The surface of interest on Ribonuclease M5 from Lactobacillaceae is made of several helices and the loops around them, and it mixes charged, polar and nonpolar side chains. The starting binder was a 63-residue miniprotein with two helices.

Target sequence: MIKEVLVVEGRDDTKRLQEALGPVDTIETHGFALPPETVAAIKEAQARRGVIIFTDPDHAGEKIRRAILAAVPGAKQAFLPRTAGIPVKQGTLGVEHASNETIRTALAQVYTPTAAAPSTDPVTEEDLLRLGLAGVPQAVTLRDYVAATLHLGHVNGKQLLKRLNAFAITPSQLGAVVRAWPGNSRKDNVYGG

Starting binder sequence: MTNRELLERIERLDNRLDELVEERIDAMGDPEEAERLDAEIDRQDAIFYEHMEEAYRRLEAAQ

Here is the predicted structure of the unmutated complex.
């Protein structure tokens, strides 16, 4: 049962989360606007109960997430995978379209910010290159898979490196996920162009 | 457009969108600039998403 207040983008997200989780309390950010009164409400909720930022897995959702973290650095974070939010109809993606299982799984993997000791085995840019997570055309889809599997939301190569290390994911853990990627099939050459 | 060209374009769009998000955060005291950036992010993200869906369609067809 979630004690924290969930910070979401709008009313449809709140409705969907209540359908999936039962009674939960939310603060709605009115899309990607972040008015001062909304920021104040988030700060108050953080002080009283804690908050979990749970925005859509797209660039608009990342915009909101980063703005909230700038104002409330202690906020916890949960992430939908982009694939889980793929709409049936063009142009929609997000919490309001996610299945109950996807929502529950994402919220079971809440990341708490840590300013404690740095990782003793950090992922490096060289690791990303070696693993195909940067520097090759297929990196785009592999990063999408890795982010979905590790519950990291949407990331480009730069953001992936930062988030892996912020959440203390090791090169060994990352490598295991990459090896499991279904798109890593050696049959690509068999099917031709 | 070849599969390579499609994926390279997606990478450029993804990186451009990340830059736009940073610019949007920096514009939090400027409502007119914020609105312009929000509209640009929405437009570019729709293109990015369309290209990602196409990339997945091609990957499935090749499997």
């Amino acid at each position: 049962m979630i004690k924290e207040v969930l910070v979401v983008e709008g009313r449809d997200d709140t409705k969907r989360l209540q359908e999936a989780l039962g009674p939960v309390d939310t603060i709605e950010t009115h899309g990607f606007a972040l008015p001062p009164e909304t920021v104040a409400a988030i700060k108050e909720a953080q002080a009283r109960r804690g908050v979990i930022i749970f925005t859509d897995p797209d660039h608009a959702g990342e915009k909101i997430r980063r703005a909230i973290l700038a104002a409330v650095p202690g906020a916890k974070q949960a992430f939908l995978p982009r694939t889980a939010g793929i709409p049936v109809k063009q142009g929609t993606l997000g919490v309001e379209h996610a299945s109950n299982e996807t929502i529950r799984t994402a919220l079971a993997q809440v990341y708490t910010p840590t300013a404690a000791a740095p990782s003793t085995d950090p992922v490096t840019e060289e690791d990303l290159l070696r693993l195909g997570l940067a520097g090759v055309p297929q990196a785009v889809t592999l990063r999408d898979y890795v982010a979905a599997t590790l519950h990291l939301g949407h990331v480009n190569g730069k953001q992936l490196l930062k988030r892996l290390n912020a959440f203390a994911i090791t090169p060994s853990q990352l490598g295991a996920v990459v090896r499991a990627w279904p798109g890593n099939s050696r049959k690509d050459n068999v099917y031709g162009g | 457009m070849t599969n390579r060209e499609l994926l390279e374009r997606i990478e450029r769009l993804d990186n451009r969108l990340d830059e736009l998000v940073e610019e949007r955060i920096d514009a939090m005291g400027d409502p007119e600039e914020a609105e312009r950036l929000d509209a640009e992010i929405d437009r570019q993200d729709a293109i990015f998403y369309e290209h990602m869906e196409e990339a997945y369609r091609r990957l499935e067809a090749a499997q």

All structures were computed, as was every judgment of whether binding rose, fell or held; nothing was measured. Each step mutated the running best, at first the starting design, which had no reliably modelled position on the target.

## Step 1: positions 15, 45 and 56

Introduced together, N to Q at position 15, D to E at position 45 and Y to R at position 56 were a predicted setback for binding. The first two lengthened a side chain without changing its chemistry, and the third replaced an aromatic ring with a positive charge. With no dependable pose, contacts could not explain the result, and the mutations were dropped.

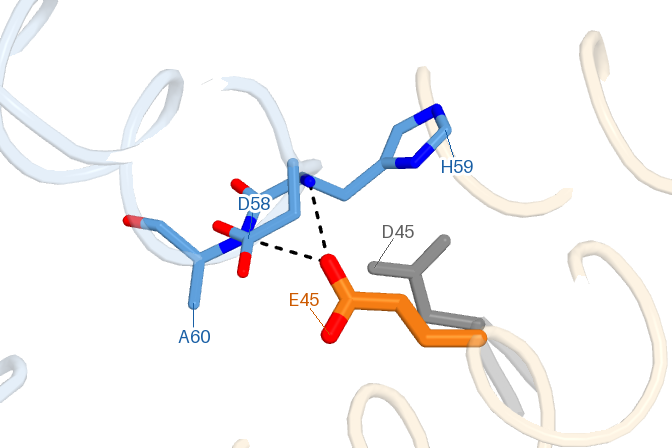
D to E at binder position 45 near target D58, H59 and A60, with the old side chain gray, the new one orange and target residues blue. Throughout, dashed lines are the polar contacts of just the one model drawn; a bond that most other predictions lack is treated as absent in the text.

## Step 2: positions 18, 22 and 24

In helix 1, D to P at position 18, E to K at position 22 and R to K at position 24 reduced predicted binding. Proline tends to break a helix, and two negative charges were lost, but the placement remained too uncertain to assign a cause. None was kept.

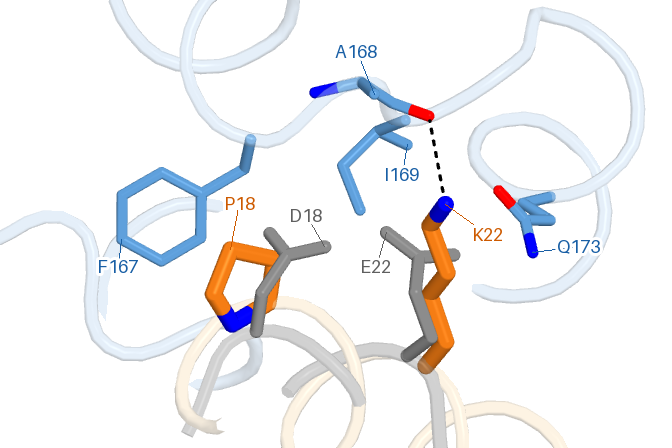
D to P at position 18 and E to K at position 22 near target F167, A168, I169 and Q173, with the old binder laid onto the new pose.

## Step 3: positions 38, 42 and 45

With D to V at position 38, D to L at position 42 and D to H at position 45, the modelled association was disfavored relative to the running best. Stripping three acids from helix 2 gave no credible docking, and the starting design stayed.

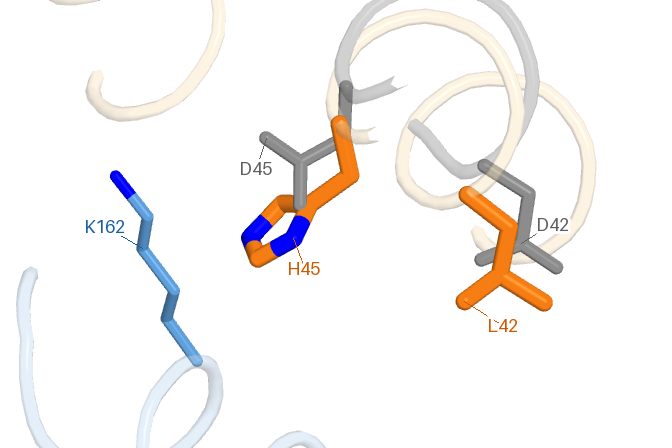
D to H at position 45 and D to L at position 42 near target K162, with the old binder laid onto the new pose.

## Step 4: positions 17, 25 and 53

Once L to F at position 17, I to Y at position 25 and E to I at position 53 were introduced, the predicted interaction weakened. The added rings and nonpolar surface found no well-defined site, so the variant was discarded.

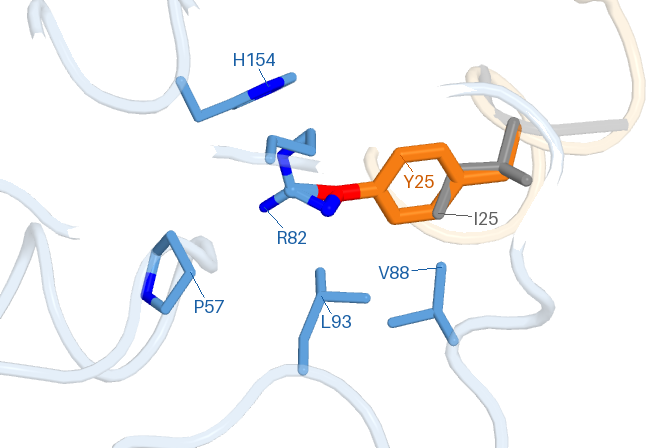
I to Y at position 25 near target P57, R82, V88, L93 and H154, with the old binder laid onto the new pose.

## Step 5: position 25

For I to W at position 25, computed binding deteriorated versus the running best. Like tyrosine before it, this large ring in helix 1 left the binder without a settled position or contacts to interpret. Isoleucine stayed.

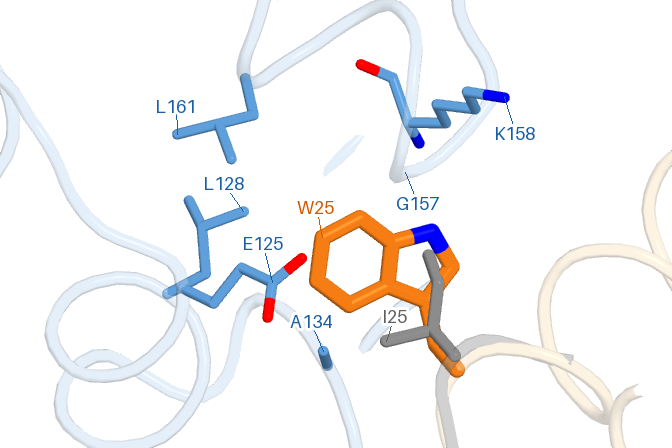
I to W at position 25 near target E125, L128, K158 and L161, with the old binder laid onto the new pose.

## Step 6: positions 18, 45 and 63

Introducing D to Q at position 18, D to L at position 45 and Q to I at position 63 lowered predicted binding. Each helix lost an acid and the tail became more hydrophobic, but the pose was again unresolved. These were set aside too.

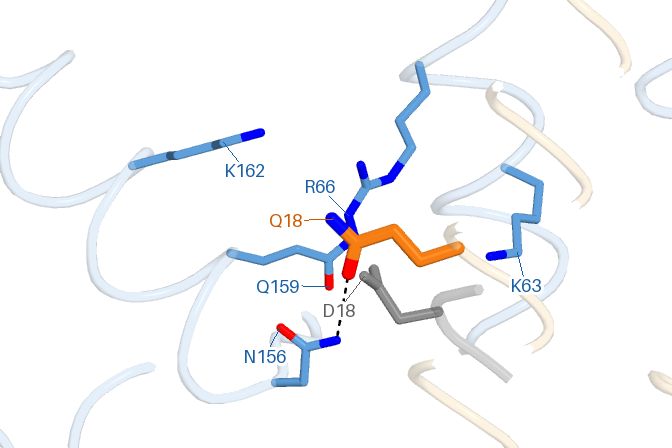
D to Q at position 18 near target K63, R66, N156, Q159 and K162.

## Step 7: positions 8, 15 and 62

Together, E to Q at position 8, N to Q at position 15 and A to R at position 62 were roughly neutral for predicted binding. The binder became less negative but was still not placed with confidence, and the starting design remained the running best.

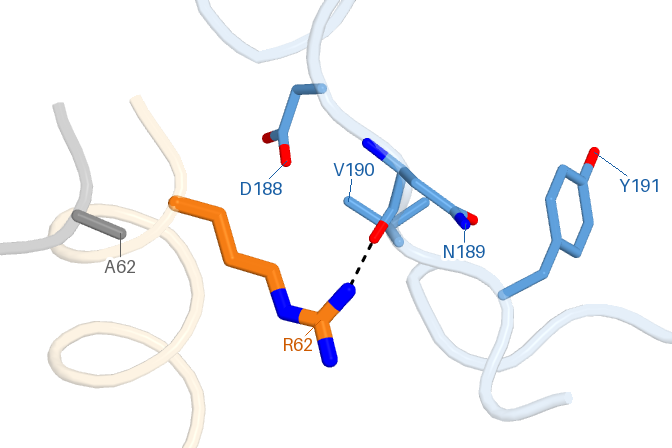
A to R at position 62 near target D188, N189, V190 and Y191.

## Step 8: position 45

In this binder, D to S at position 45 greatly boosted predicted binding. A confident pose appeared, with binder S45 in helix 2 hydrogen-bonded to target H59 and nestled against it.

Glutamate, histidine and leucine had not achieved this, although each had come with other mutations. A plausible inference is that the spot suits a small, uncharged hydrogen-bonding group, while an acid might be repelled by nearby target D58. This variant became the running best.

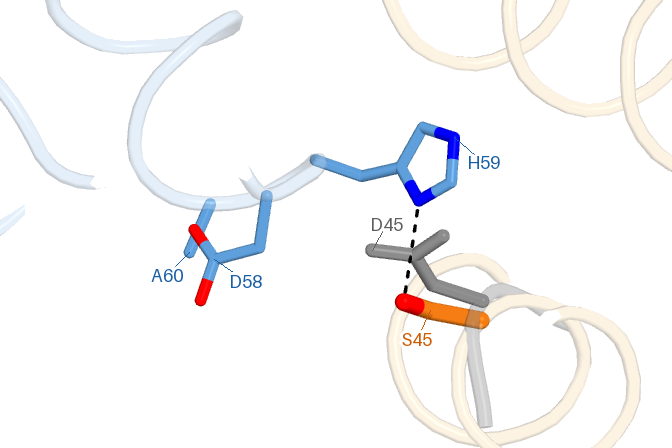
D to S at position 45 near target D58, H59 and A60.

## Step 9: positions 22, 24 and 52

For the binder carrying E to D at position 22, R to F at position 24 and M to L at position 52, the modelled association was on par with the running best.

The shorter acid at 22 kept a salt bridge to target R66 and added one to K158. Binder R24 had placed a positive charge beside target K63, whereas F24 lay against K63 and F32 without that repulsion. Position 52 traded glancing contact with target V140 and D144 for an equally light touch on R82, and binder I25 lost target K63. Gains and losses may have cancelled, and the set was not kept.

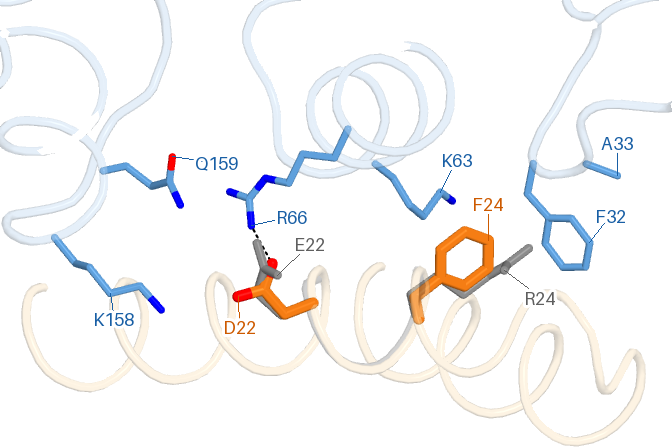
E to D at position 22 and R to F at position 24 near target F32, K63, R66 and K158.

## Step 10: position 42

Once D to Q at position 42 was introduced, the predicted interaction weakened. Binder D42 in helix 2 had no stable partner, and Q42 only grazed target Q90. Elsewhere, binder I25 and I41 lost target K63, M28 shifted from target A67 to L34, and E53 reached target P87. That rearrangement may have been the cost, though the local contacts did not explain it. D42 was retained.

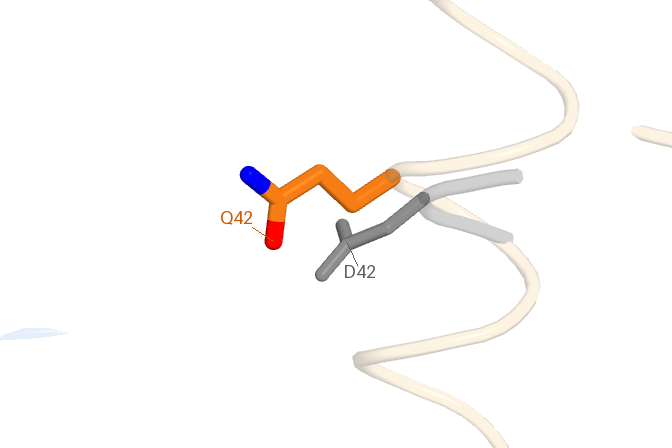
D to Q at position 42, with no target residue close enough to be drawn.

## Step 11: positions 11, 14 and 62

With E to Q at position 11, D to T at position 14 and A to P at position 62, computed binding deteriorated sharply, and the pose became unreliable.

Binder E11 had formed a salt bridge with target R143, which neutral glutamine cannot do. Binder D14 had rested on target N156, and binder A62 on target V190. Losing the helix 1 acids was a plausible cause, but the proline could not be excluded. All three were rejected.

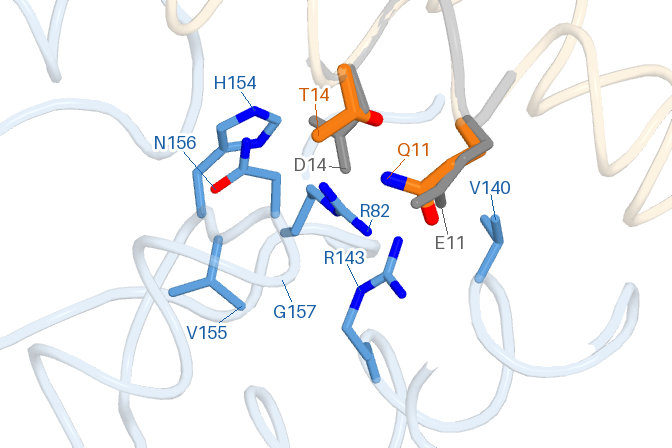
D to T at position 14 and E to Q at position 11 near target V140, R143, H154 and N156, with the variant laid onto the earlier design's pose.

## Step 12: positions 7, 11 and 15

Introducing L to W at position 7, E to D at position 11 and N to G at position 15 lowered predicted binding severely, leaving no trustworthy pose.

Binder L7 had sat against target P137 and Y191, where tryptophan may have been too bulky. Glycine removed the side chain that hydrogen-bonded to target N156, and it also tends to destabilize helices. Aspartate at least preserved the charge facing target R143. The effects could not be separated, and none of the mutations was kept.

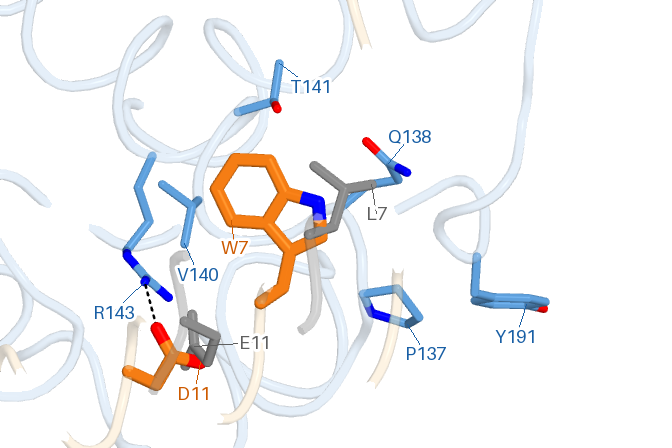
L to W at position 7 and E to D at position 11 near target P137, V140, R143 and Y191.

## Step 13: positions 21, 24 and 25

Introduced together, V to I at position 21, R to F at position 24 and I to V at position 25 were a large predicted improvement for binding.

The larger I21 still lay on target E62, K63 and R66, whose side chains offer nonpolar stems beneath their charged tips. F24 again replaced the repulsion at target K63 with packing against K63 and F32. The smaller V25 kept target R66 and A67 but released K63. Binder E22 switched its salt bridge from target R66 to K158, while binder L7 and M28 gained target V140 and L34, respectively.

Since F24 had also been in the neutral set of step 9, the gain was best read as the three side chains fitting well together. All were carried forward.

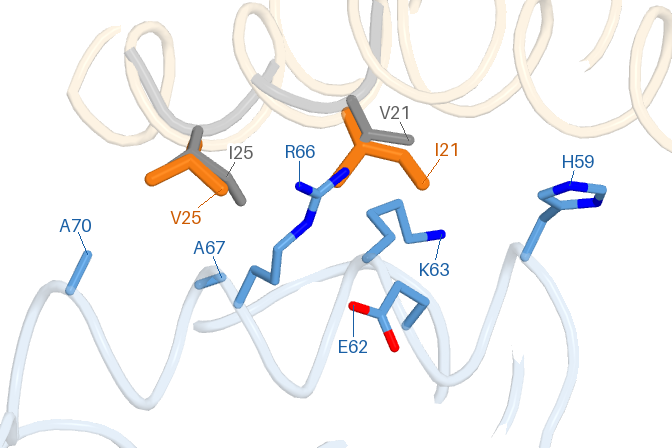
V to I at position 21 and I to V at position 25 near target E62, K63, R66 and A67.

## Step 14: positions 11, 17 and 53

In this binder, E to D at position 11, L to V at position 17 and E to D at position 53 boosted predicted binding. Each shortened side chain kept its target partner: D11 its salt bridge to R143, V17 its contact with H59, and D53 its contact with P87.

Binder D11 also picked up target V140 as binder L7 lost it. Binder D14 gained a hydrogen bond to target H59, and binder E8 reached target P137. Shorter side chains may have allowed a closer fit, and D11 now looked an unlikely sole cause of the loss in step 12. The trio joined the running best.

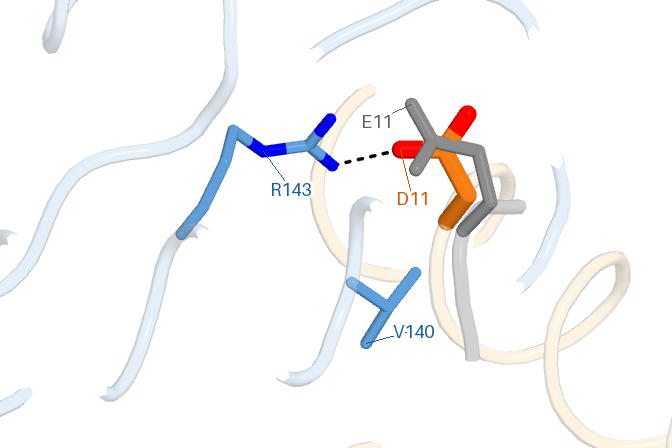
E to D at position 11 near target V140 and R143.

## Step 15: position 60

For the binder carrying E to A at position 60, the modelled association was favored over the running best. Neither residue, near the end of helix 2, made lasting contact with the target, so contacts did not explain the gain. Alanine's preference for helices, or one less negative charge, might have helped. A60 was kept.

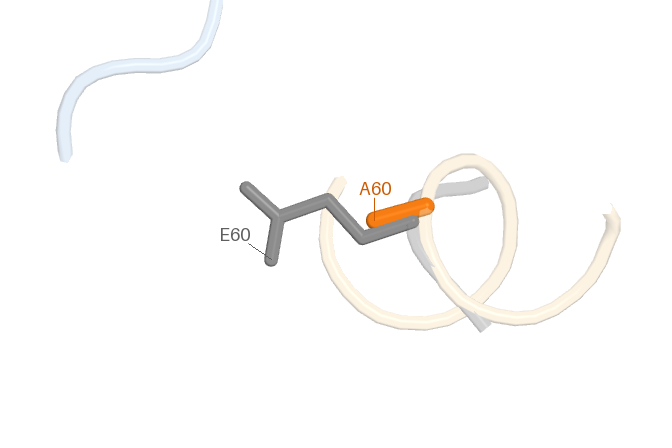
E to A at position 60, with no target residue close enough to be drawn.

## Step 16: position 22

Once E to T at position 22 was introduced, the predicted interaction persisted essentially unaltered. The salt bridge to target K158 disappeared and threonine merely brushed target R66, while binder N3 gained contact with target V190. The bridge therefore seemed dispensable, but with no gain, E22 stayed.

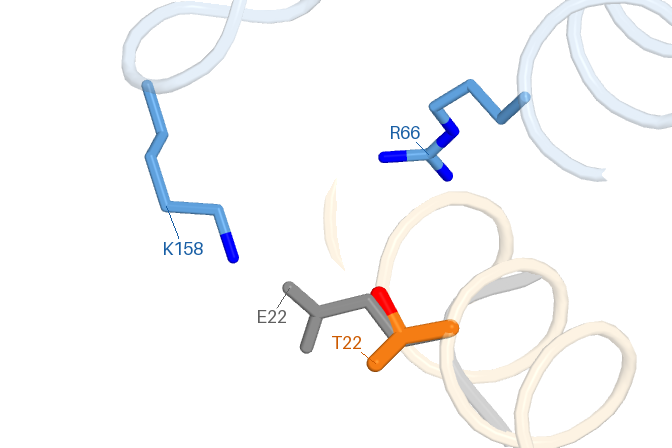
E to T at position 22 near target R66 and K158.

## Step 17: position 18

For D to S at position 18, computed binding deteriorated versus the running best. Binder D18 had formed salt bridges with target R66 and K158, hydrogen-bonded to Q159 and leaned on N156. Serine offered only hydrogen bonds to R66, including one involving backbone. This basic patch apparently needed the charge at 18 more than the one at 22, and D18 was retained.

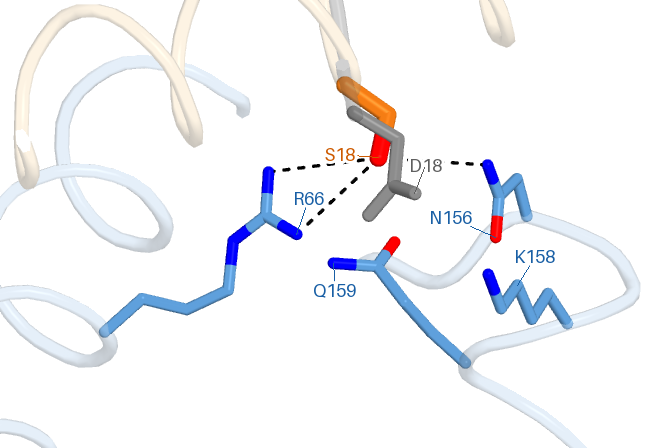
D to S at position 18 near target R66, N156, K158 and Q159.

## Step 18: positions 3, 15 and 24

Introducing N to A at position 3, N to D at position 15 and F to R at position 24 lowered predicted binding steeply.

Binder A3 scarcely reached target Y191, against which N3 had rested, while D15 preserved the hydrogen bond to target N156. Binder R24 touched target F32 but lost K63, perhaps avoiding its like charge. Binder I21 gained target H59, but binder M52 and Y56 both lost target D144. The changes thus reached both helices, and no single mutation could be blamed. The variant was discarded.

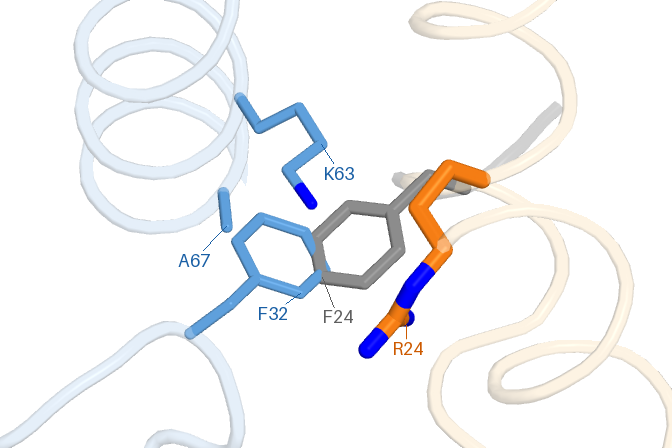
F to R at position 24 near target F32, K63 and A67.

## The resulting design

The overall best was the design from step 15, with a confidently modelled interface and far better predicted binding than the start. It carried D11, V17, I21, F24, V25, S45, D53 and A60.

Final binder sequence: MTNRELLERIDRLDNRVDELIEEFVDAMGDPEEAERLDAEIDRQSAIFYEHMDEAYRRLAAAQ

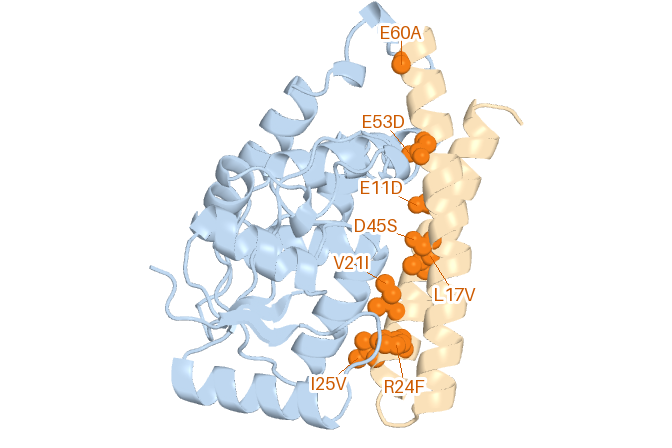
The whole final complex, with the target pale blue, the binder pale orange and side chains that differ from the start as orange spheres.

## What this target wants

The predictions favored a small, neutral hydrogen-bonding residue at binder position 45, facing target H59, which binder D14, V17, F48 and Y49 also surrounded. Along helix 1, they favored acids at 18, for target R66 and K158, and at 11, for target R143, with a hydrogen-bonding side chain at 15 for target N156. The acid at 22 appeared optional.

They also favored nonpolar side chains at binder 21, 24 and 25, tested as a group, over the target helix bearing K63, R66 and A67. Binder L7 covered target P137, and in helix 2, binder D38 paired with target K63 while M52 and Y56 lay against target D144, though these were never tested singly.

The predictions argued against aspartate at binder 45, serine at 18 and glutamine at 42. More tentatively, they argued against a positive charge at 24, large rings at 7 or 25, removal of the acids at 11 and 14, and proline or glycine within the helices.